# Substitutions in a minibinder designed against NapD

The target is NapD, a chaperone from *Escherichia coli*.

Target sequence: MHTNWQVCSLVVQAKSERISDISTQLNAFPGCEVAVSDAPSGQLIVVVEAEDSETLIQTIESVRNVEGVLAVSLVYHQQEEQGEETP

The binding site lies mostly on its β-strands, and a 93-residue minibinder meets it with strands of its own.

Starting binder sequence: SKRAKLAAERTDPEGNKVAVIFEARVRGGIIRVIPHIVRLKDGVAEADPKIPSKKLKSLKEVEEFLEEFRKVYGDWVKEEIEEFIEKVRRLLQ

In silico complex, binder last:
Amino acid sequence: MHTNWQVCSLVVQAKSERISDISTQLNAFPGCEVAVSDAPSGQLIVVVEAEDSETLIQTIESVRNVEGVLAVSLVYHQQEEQGEETP
Amino acid sequence: SKRAKLAAERTDPEGNKVAVIFEARVRGGIIRVIPHIVRLKDGVAEADPKIPSKKLKSLKEVEEFLEEFRKVYGDWVKEEIEEFIEKVRRLLQ
């Protein structure tokens, strides 16, 4: 089984008054850390890492489904290349 | 797997909020380091990946690589770089 380490940064838009609560919820997700909260603009910058692309996608969907999240944009994505072929 | 990360909020020299993000994973004697920043400027958040990730073989190589990052972005990221290097040092012990 191949792991395909994933690192991404998301920009999360939410209402200003929800930023603190949403930040707390996102920091509790596995592999997920809020790097910047900016309540005046209603933005969070969130770093996500995962062992594969399926887990990364599931985490991003979980972020999108947090109540009060208005939009999620992926602004940075780096992954390990898988170049191994199986005989 | 052994991993280190640092994500910090800083202000760049132009006054913009910035997420400064360093990640490392050690696997099979290889240290992969992923540095990047995400800048909030004029209501827009954009990543600034001028320095690509790199696979390195020693703490000395990590220090040299992150000195490249500091040269590109400036001294305002110096404390985060020093903190992250210490995290990698501990990871390798």

On the target, Trp5, Val7, Val11, Ile45, Val47, Val75 and Tyr76 offer nonpolar surface, while Glu33, Asp38, Glu49 and Glu80 supply negative charge. Every structure and every effect on binding described here is computed, not measured. Each candidate is built on the current lead, initially the starting binder, and compared with it.

## E23V

Does E23V hurt the binder's predicted binding?

Result: No, it helps, and this candidate becomes the current lead. Binder Glu23, on the second strand, lies against target Trp5 and Val7 but holds its negative charge near target Glu49. Valine keeps the nonpolar contacts without the charge, so relief of repulsion is the likely explanation. Binder Glu9 also gains a backbone hydrogen bond with target Ala35.

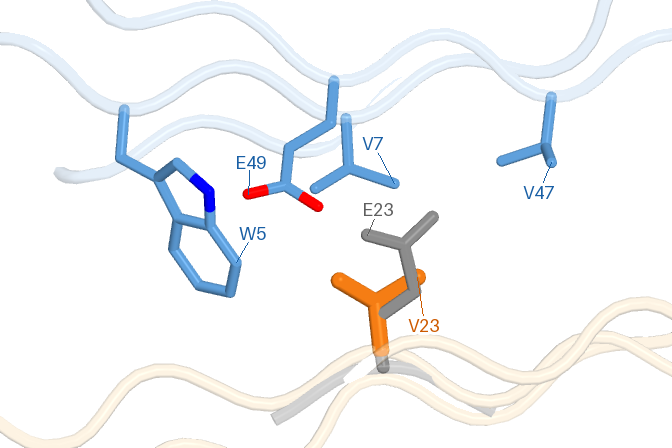
E23V, with the old side chain in gray, the new one in orange, and target Trp5, Val7, Val47 and Glu49 in blue. Dashes in these pictures mark polar contacts in a single prediction; the text follows the consensus of the predictions, so the two can differ.

## A8I

Would you say A8I pushes the predicted affinity up or down?

Result: Neither direction, it seems, and the lead stays. Binder Ala8, on the first strand, only grazes target Ala35. Isoleucine does the same, so its extra bulk apparently finds little to grip.

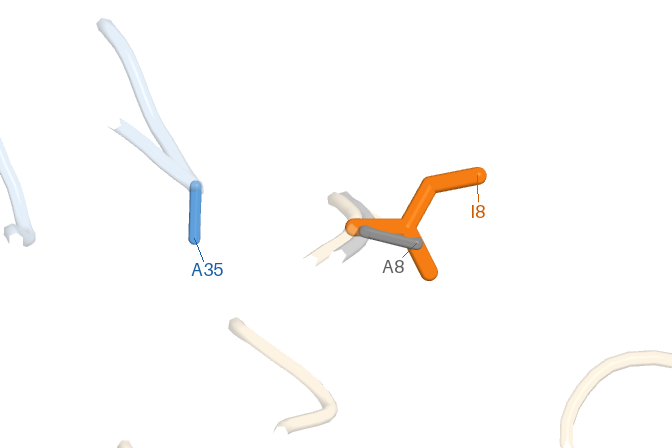
A8I beside target Ala35.

## K5N/R32Q/H36I

How does K5N/R32Q/H36I alter the modelled interaction with the target?

Result: It leaves the interaction about the same and is not kept. Binder Asn5 largely loses the lysine's contact with target Glu33, while Gln32 rests on target Trp5 as the arginine does. Binder Ile36 retains target Tyr76 but cannot make the histidine's hydrogen bond to target Ser9. A new hydrogen bond from binder Ser53 to target Gln78 may compensate.

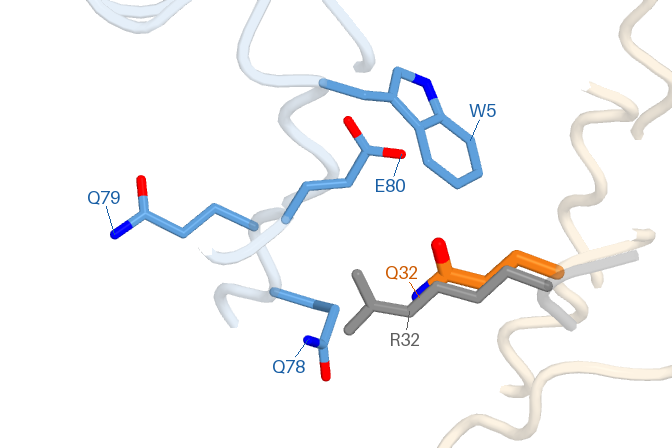
R32Q with target Trp5, Gln78, Gln79 and Glu80.

## K17I/R32L/V38I

Does K17I/R32L/V38I render the binder less effective in the prediction?

Result: No; it is about equally effective, and the lead stands. Binder Ile17 keeps target Val36 but gives up the lysine's salt bridge to Asp38 and hydrogen bond to the Ser37 backbone. Meanwhile, binder Leu32 adds contact with target Glu80, and binder Ile38 with target Ser9. Gains and losses may cancel.

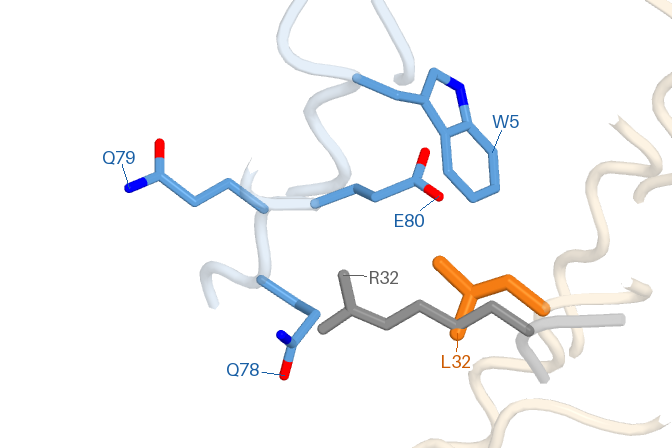
R32L with target Trp5, Gln78, Gln79 and Glu80.

## R25L

Does R25L hurt predicted binding?

Result: No, it helps slightly, and the substitution is carried forward. Binder Arg25, on the second strand, leans on target Trp5 and forms a salt bridge with target Glu80. Leucine touches both without a charge, and binder Ser1 picks up a hydrogen bond to that glutamate. A nonpolar side chain plausibly suits the tryptophan ring, though the margin is small.

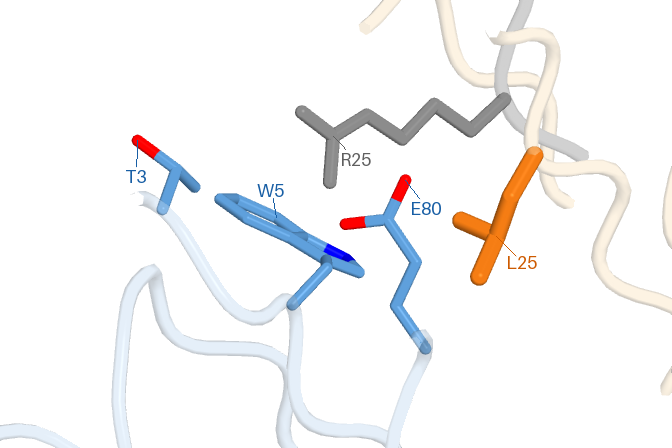
R25L near target Thr3, Trp5 and Glu80.

## K17I/R32L/S53P

Which way does K17I/R32L/S53P move the computed affinity?

Result: Neither way, it seems, so the lead is unchanged. Binder Ile17 stays against target Val36 and Asp38 without the lysine's polar bonds. Binder Leu32 trades hydrogen bonds to target Gln78 and the neighboring backbone for packing against Glu80, and binder Pro53 sits closer to target Gln78 than serine does. Overall, packing appears to make up for the lost polar contacts.

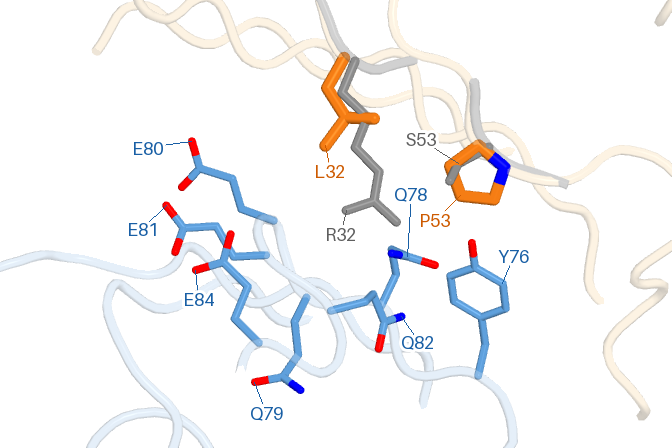
R32L and S53P with target Tyr76, Gln78, Gln79 and Glu80.

## R3L

What does R3L do to the predicted interaction?

Result: It leaves it essentially unaltered and is set aside. Binder Arg3, on the first strand, already lies against target Trp5. Leucine preserves that contact and also reaches target Glu49, but a hydrocarbon probably gains little beside an acidic group.

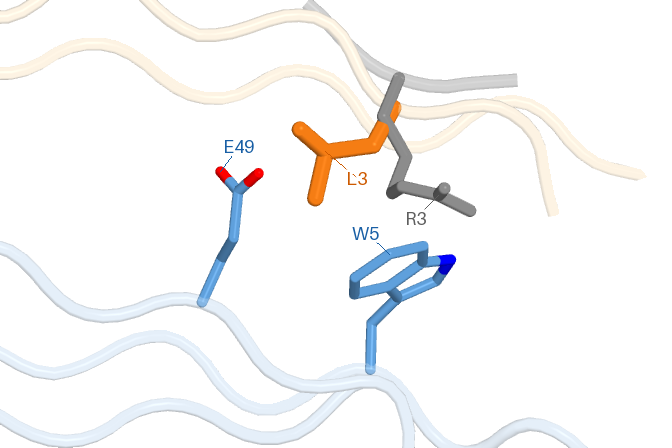
R3L next to target Trp5 and Glu49.

## K55R

Is the binder expected to be less effective with K55R?

Result: No; about equally effective, and the lead keeps its lysine. Binder Lys55, on the fifth strand, scarcely reaches target Glu84, whereas arginine forms salt bridges with target Glu81 and Glu84. These lie toward the end of the target chain, where flexibility and exposure to water may make ion pairs worth little.

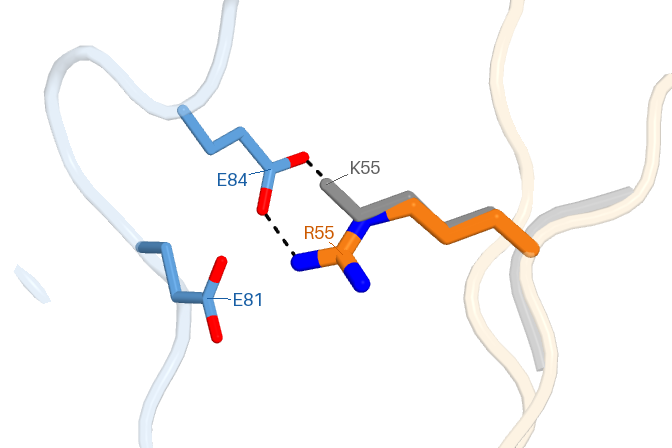
K55R with target Glu81 and Glu84.

## V23P

Does V23P hurt the binder's modelled binding?

Result: Yes, it hurts, and valine stays. Binder Val23 contacts target Val7, and proline contacts both Val7 and Trp5, so lost packing at this position is not the explanation. Proline lacks a backbone amide hydrogen and fits poorly within β-strands, so it may distort the second strand. The first strand's contacts do rearrange, with binder Lys5 losing its salt bridge to target Glu49.

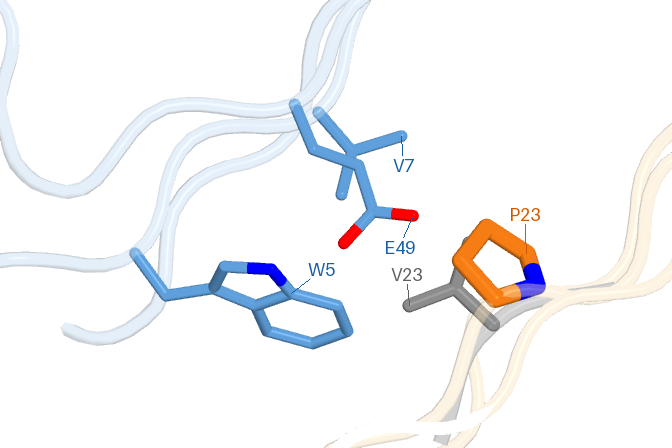
V23P with target Trp5, Val7 and Glu49.

## K5R/A7Y/R32G

In your view, does K5R/A7Y/R32G raise or lower the predicted affinity?

Result: Apparently neither, and the lead remains. Binder Tyr7 reaches much farther than alanine, covering target Glu33 and Val47 and hydrogen bonding to Glu49. Binder Arg5 pairs with target Glu33 but loses the lysine's link to Glu49, and binder Gly32 has no lasting contact in place of the arginine's hydrogen bonds. The tyrosine may offset these losses, but it is not tested alone.

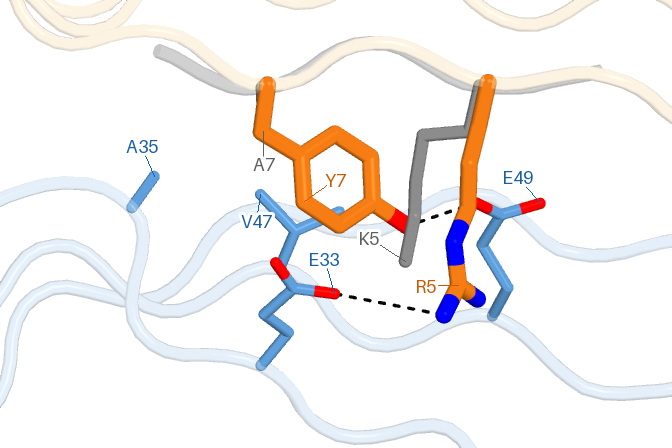
A7Y and K5R with target Glu33, Ala35, Val47 and Glu49.

## S1H

How does S1H change the computed interaction?

Result: The interaction is much the same, and serine is retained. Binder Ser1 hydrogen bonds to target Glu80, while histidine simply rests against it. Chain ends are often mobile, which may be why this bond seems dispensable.

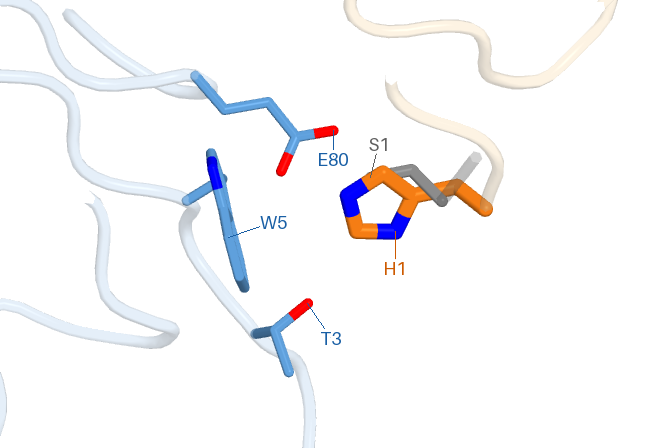
S1H near target Thr3, Trp5 and Glu80.

## K55D

Does K55D make the binder less effective, as modelled?

Result: No; about equally effective, and the lead holds. Binder Lys55 only brushes target Glu84, and aspartate places a like charge near it. Since neither arginine nor aspartate shifts the outcome, charge at this peripheral position seems to matter little.

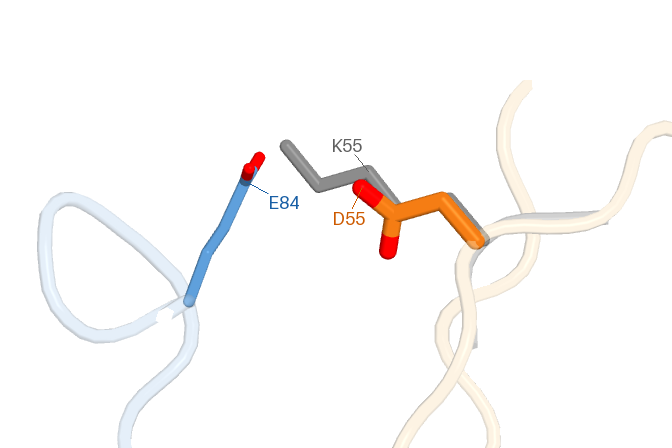
K55D beside target Glu84.

## K5Y/K17Y/G43N

Does K5Y/K17Y/G43N hurt predicted binding?

Result: Yes, severely, and the candidate is dropped. Binder Tyr5 still contacts target Glu33 but lacks the lysine's salt bridges to Glu33 and Glu49. Binder Tyr17 hardly reaches target Asp38, surrendering the lysine's hold on Val36, Ser37 and Asp38. Binder Asn43 loses the glycine's backbone hydrogen bond to target Gln43, and the whole binder shifts on the target. Loosening several anchors together is a plausible cause, though no single substitution can be blamed.

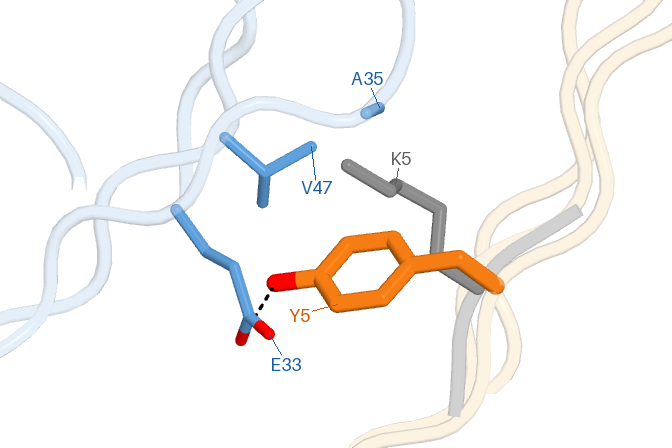
K5Y with target Glu33, Ala35 and Val47, the old binder laid onto the new pose.

## R27Y

Would you expect R27Y to push the computed affinity up or down?

Result: Neither, it seems, so arginine stays. Binder Arg27 hydrogen bonds to the backbone of target Thr3 and pairs with target Glu80 and Glu81. Tyrosine merely lies against Glu80. This again suggests that salt bridges to the target's acidic tail contribute little, although new packing by binder Arg32, Pro52 and Lys55 may compensate.

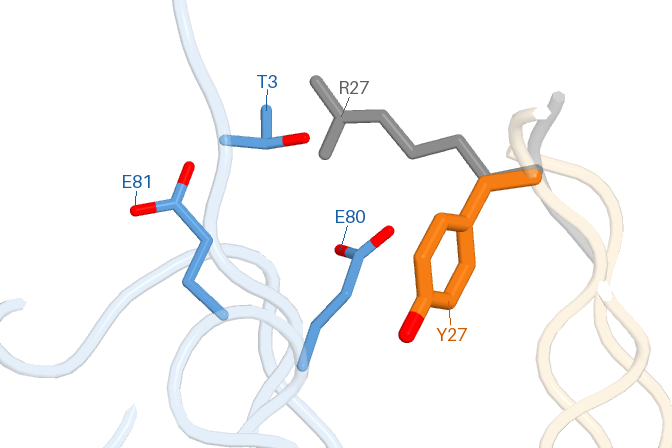
R27Y with target Thr3, Glu80 and Glu81.

## V38L

How does V38L alter the predicted interaction?

Result: The interaction is diminished, and the lead keeps valine. Binder Val38, on the third strand, sits against target Ile45 and Val75. Leucine keeps both and adds target Ser9, just as isoleucine does in the neutral K17I/R32L/V38I candidate, so these contacts do not explain the decline. Shape might: valine and isoleucine branch at the β-carbon and favor strands more than leucine does. Farther away, binder Lys5 also loses its salt bridge to target Glu49.

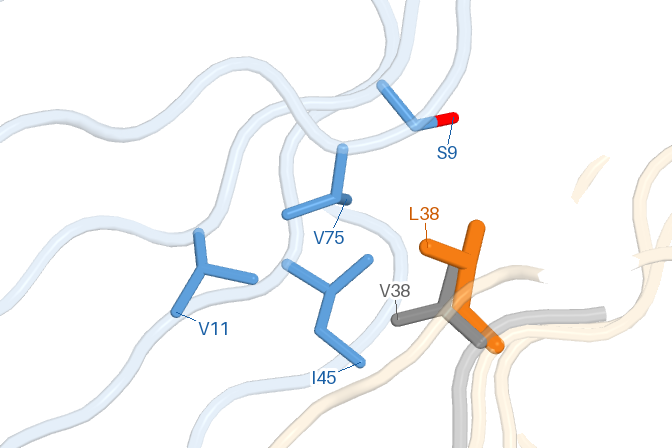
V38L among target Ser9, Val11, Ile45 and Val75.

## K5R/R32L/S53P

Is the binder predicted to be less effective with K5R/R32L/S53P?

Result: No, slightly more effective, and this becomes the current lead. Binder Arg5 keeps the salt bridges to target Glu33 and Glu49 and adds packing against Val47. Binder Leu32 exchanges the arginine's hydrogen bonds for contact with target Glu80, and binder Pro53, in a loop, settles against target Gln78. R32L/S53P is neutral alongside K17I, and K5R is neutral alongside A7Y/R32G, so the credit goes to the combination.

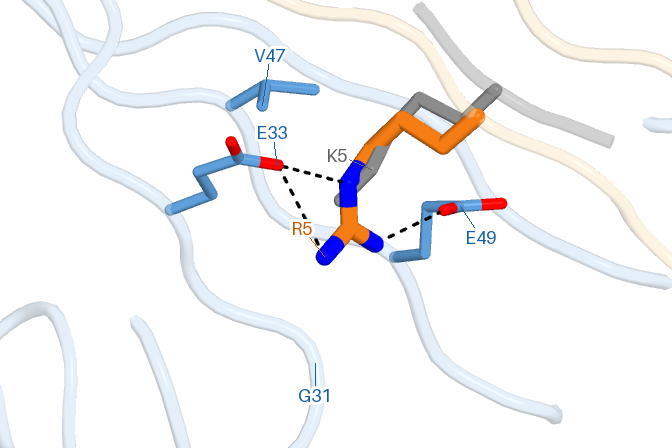
K5R with target Gly31, Glu33, Val47 and Glu49.

## G43T

Does G43T hurt computed binding?

Result: No, it is essentially unchanged, and glycine stays. The backbone of binder Gly43 hydrogen bonds to target Gln43, which threonine only skims. The backbone of binder Asp42 takes over that bond, suggesting that the loop can adjust.

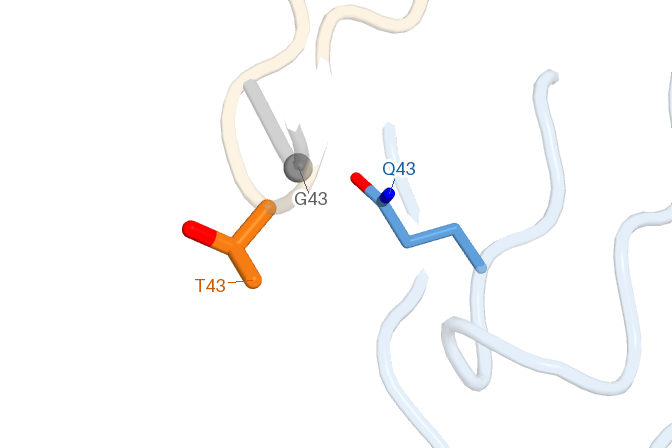
G43T beside target Gln43.

## L25R

Does L25R send the predicted affinity up or down?

Result: Neither, it seems, and leucine remains. Restoring binder Arg25 keeps the contact with target Trp5, adds target His2 and turns packing against target Glu80 into a salt bridge, while binder Arg27 loses its own bridge there. Given the slight gain from R25L in an earlier background, any preference for leucine looks small and may depend on context.

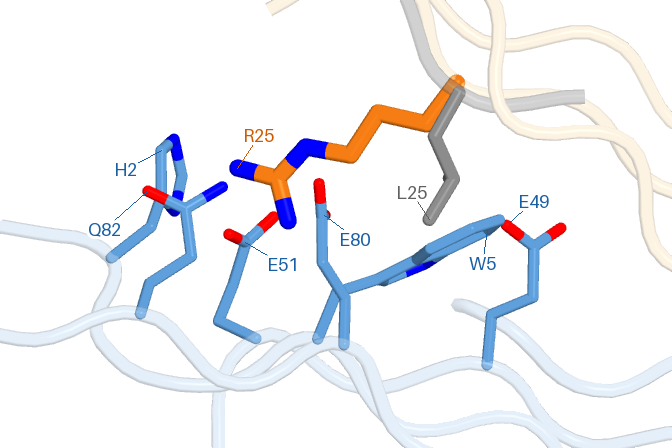
L25R with target His2, Trp5 and Glu80.

## The resulting design

The best design overall is the K5R/R32L/S53P candidate, which also inherits E23V and R25L. Its predicted binding is far better than that of the starting binder, and its interface is modelled with confidence.

Final binder sequence: SKRARLAAERTDPEGNKVAVIFVALVRGGIILVIPHIVRLKDGVAEADPKIPPKKLKSLKEVEEFLEEFRKVYGDWVKEEIEEFIEKVRRLLQ

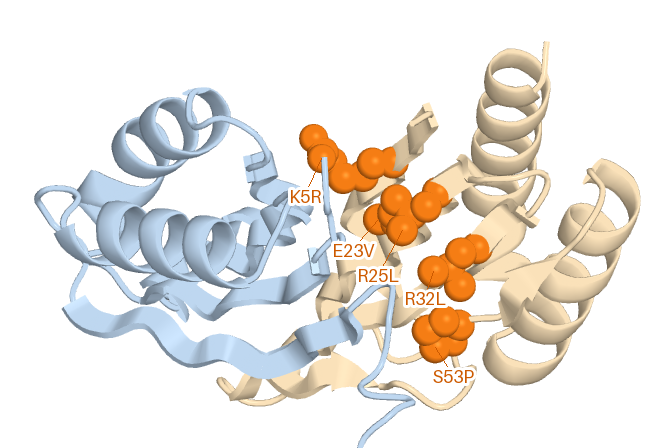
The whole final complex, with the target in pale blue, the binder in pale orange and side chains that differ from the start as orange spheres.

## What NapD wants from a binder

The predictions favor compact nonpolar side chains across the middle of the interface: binder Val23 on target Val7, Ile21 on target Val47, and Val38 on target Ile45 and Val75. Valine is favored over glutamate or proline at binder position 23, and over leucine at 38. Binder Ile34, His36, Ala47 and Pro49 surround target Tyr76, though, like Ile21, none is tested alone.

Around this center, the predictions favor keeping lysine or arginine at binder position 5, facing target Glu33 and Glu49, and lysine at 17, facing target Asp38. Each charge can be spared in some combinations, but the candidate that replaces both with tyrosine, along with G43N, fares far worse. Leucine at binder position 25 and the Arg5/Leu32/Pro53 combination offer small predicted gains.

The modelled results argue against an acid at binder position 23 beside target Glu49, proline at that same strand position, and leucine at 38. Extra salt bridges to the target's acidic tail bring no predicted benefit.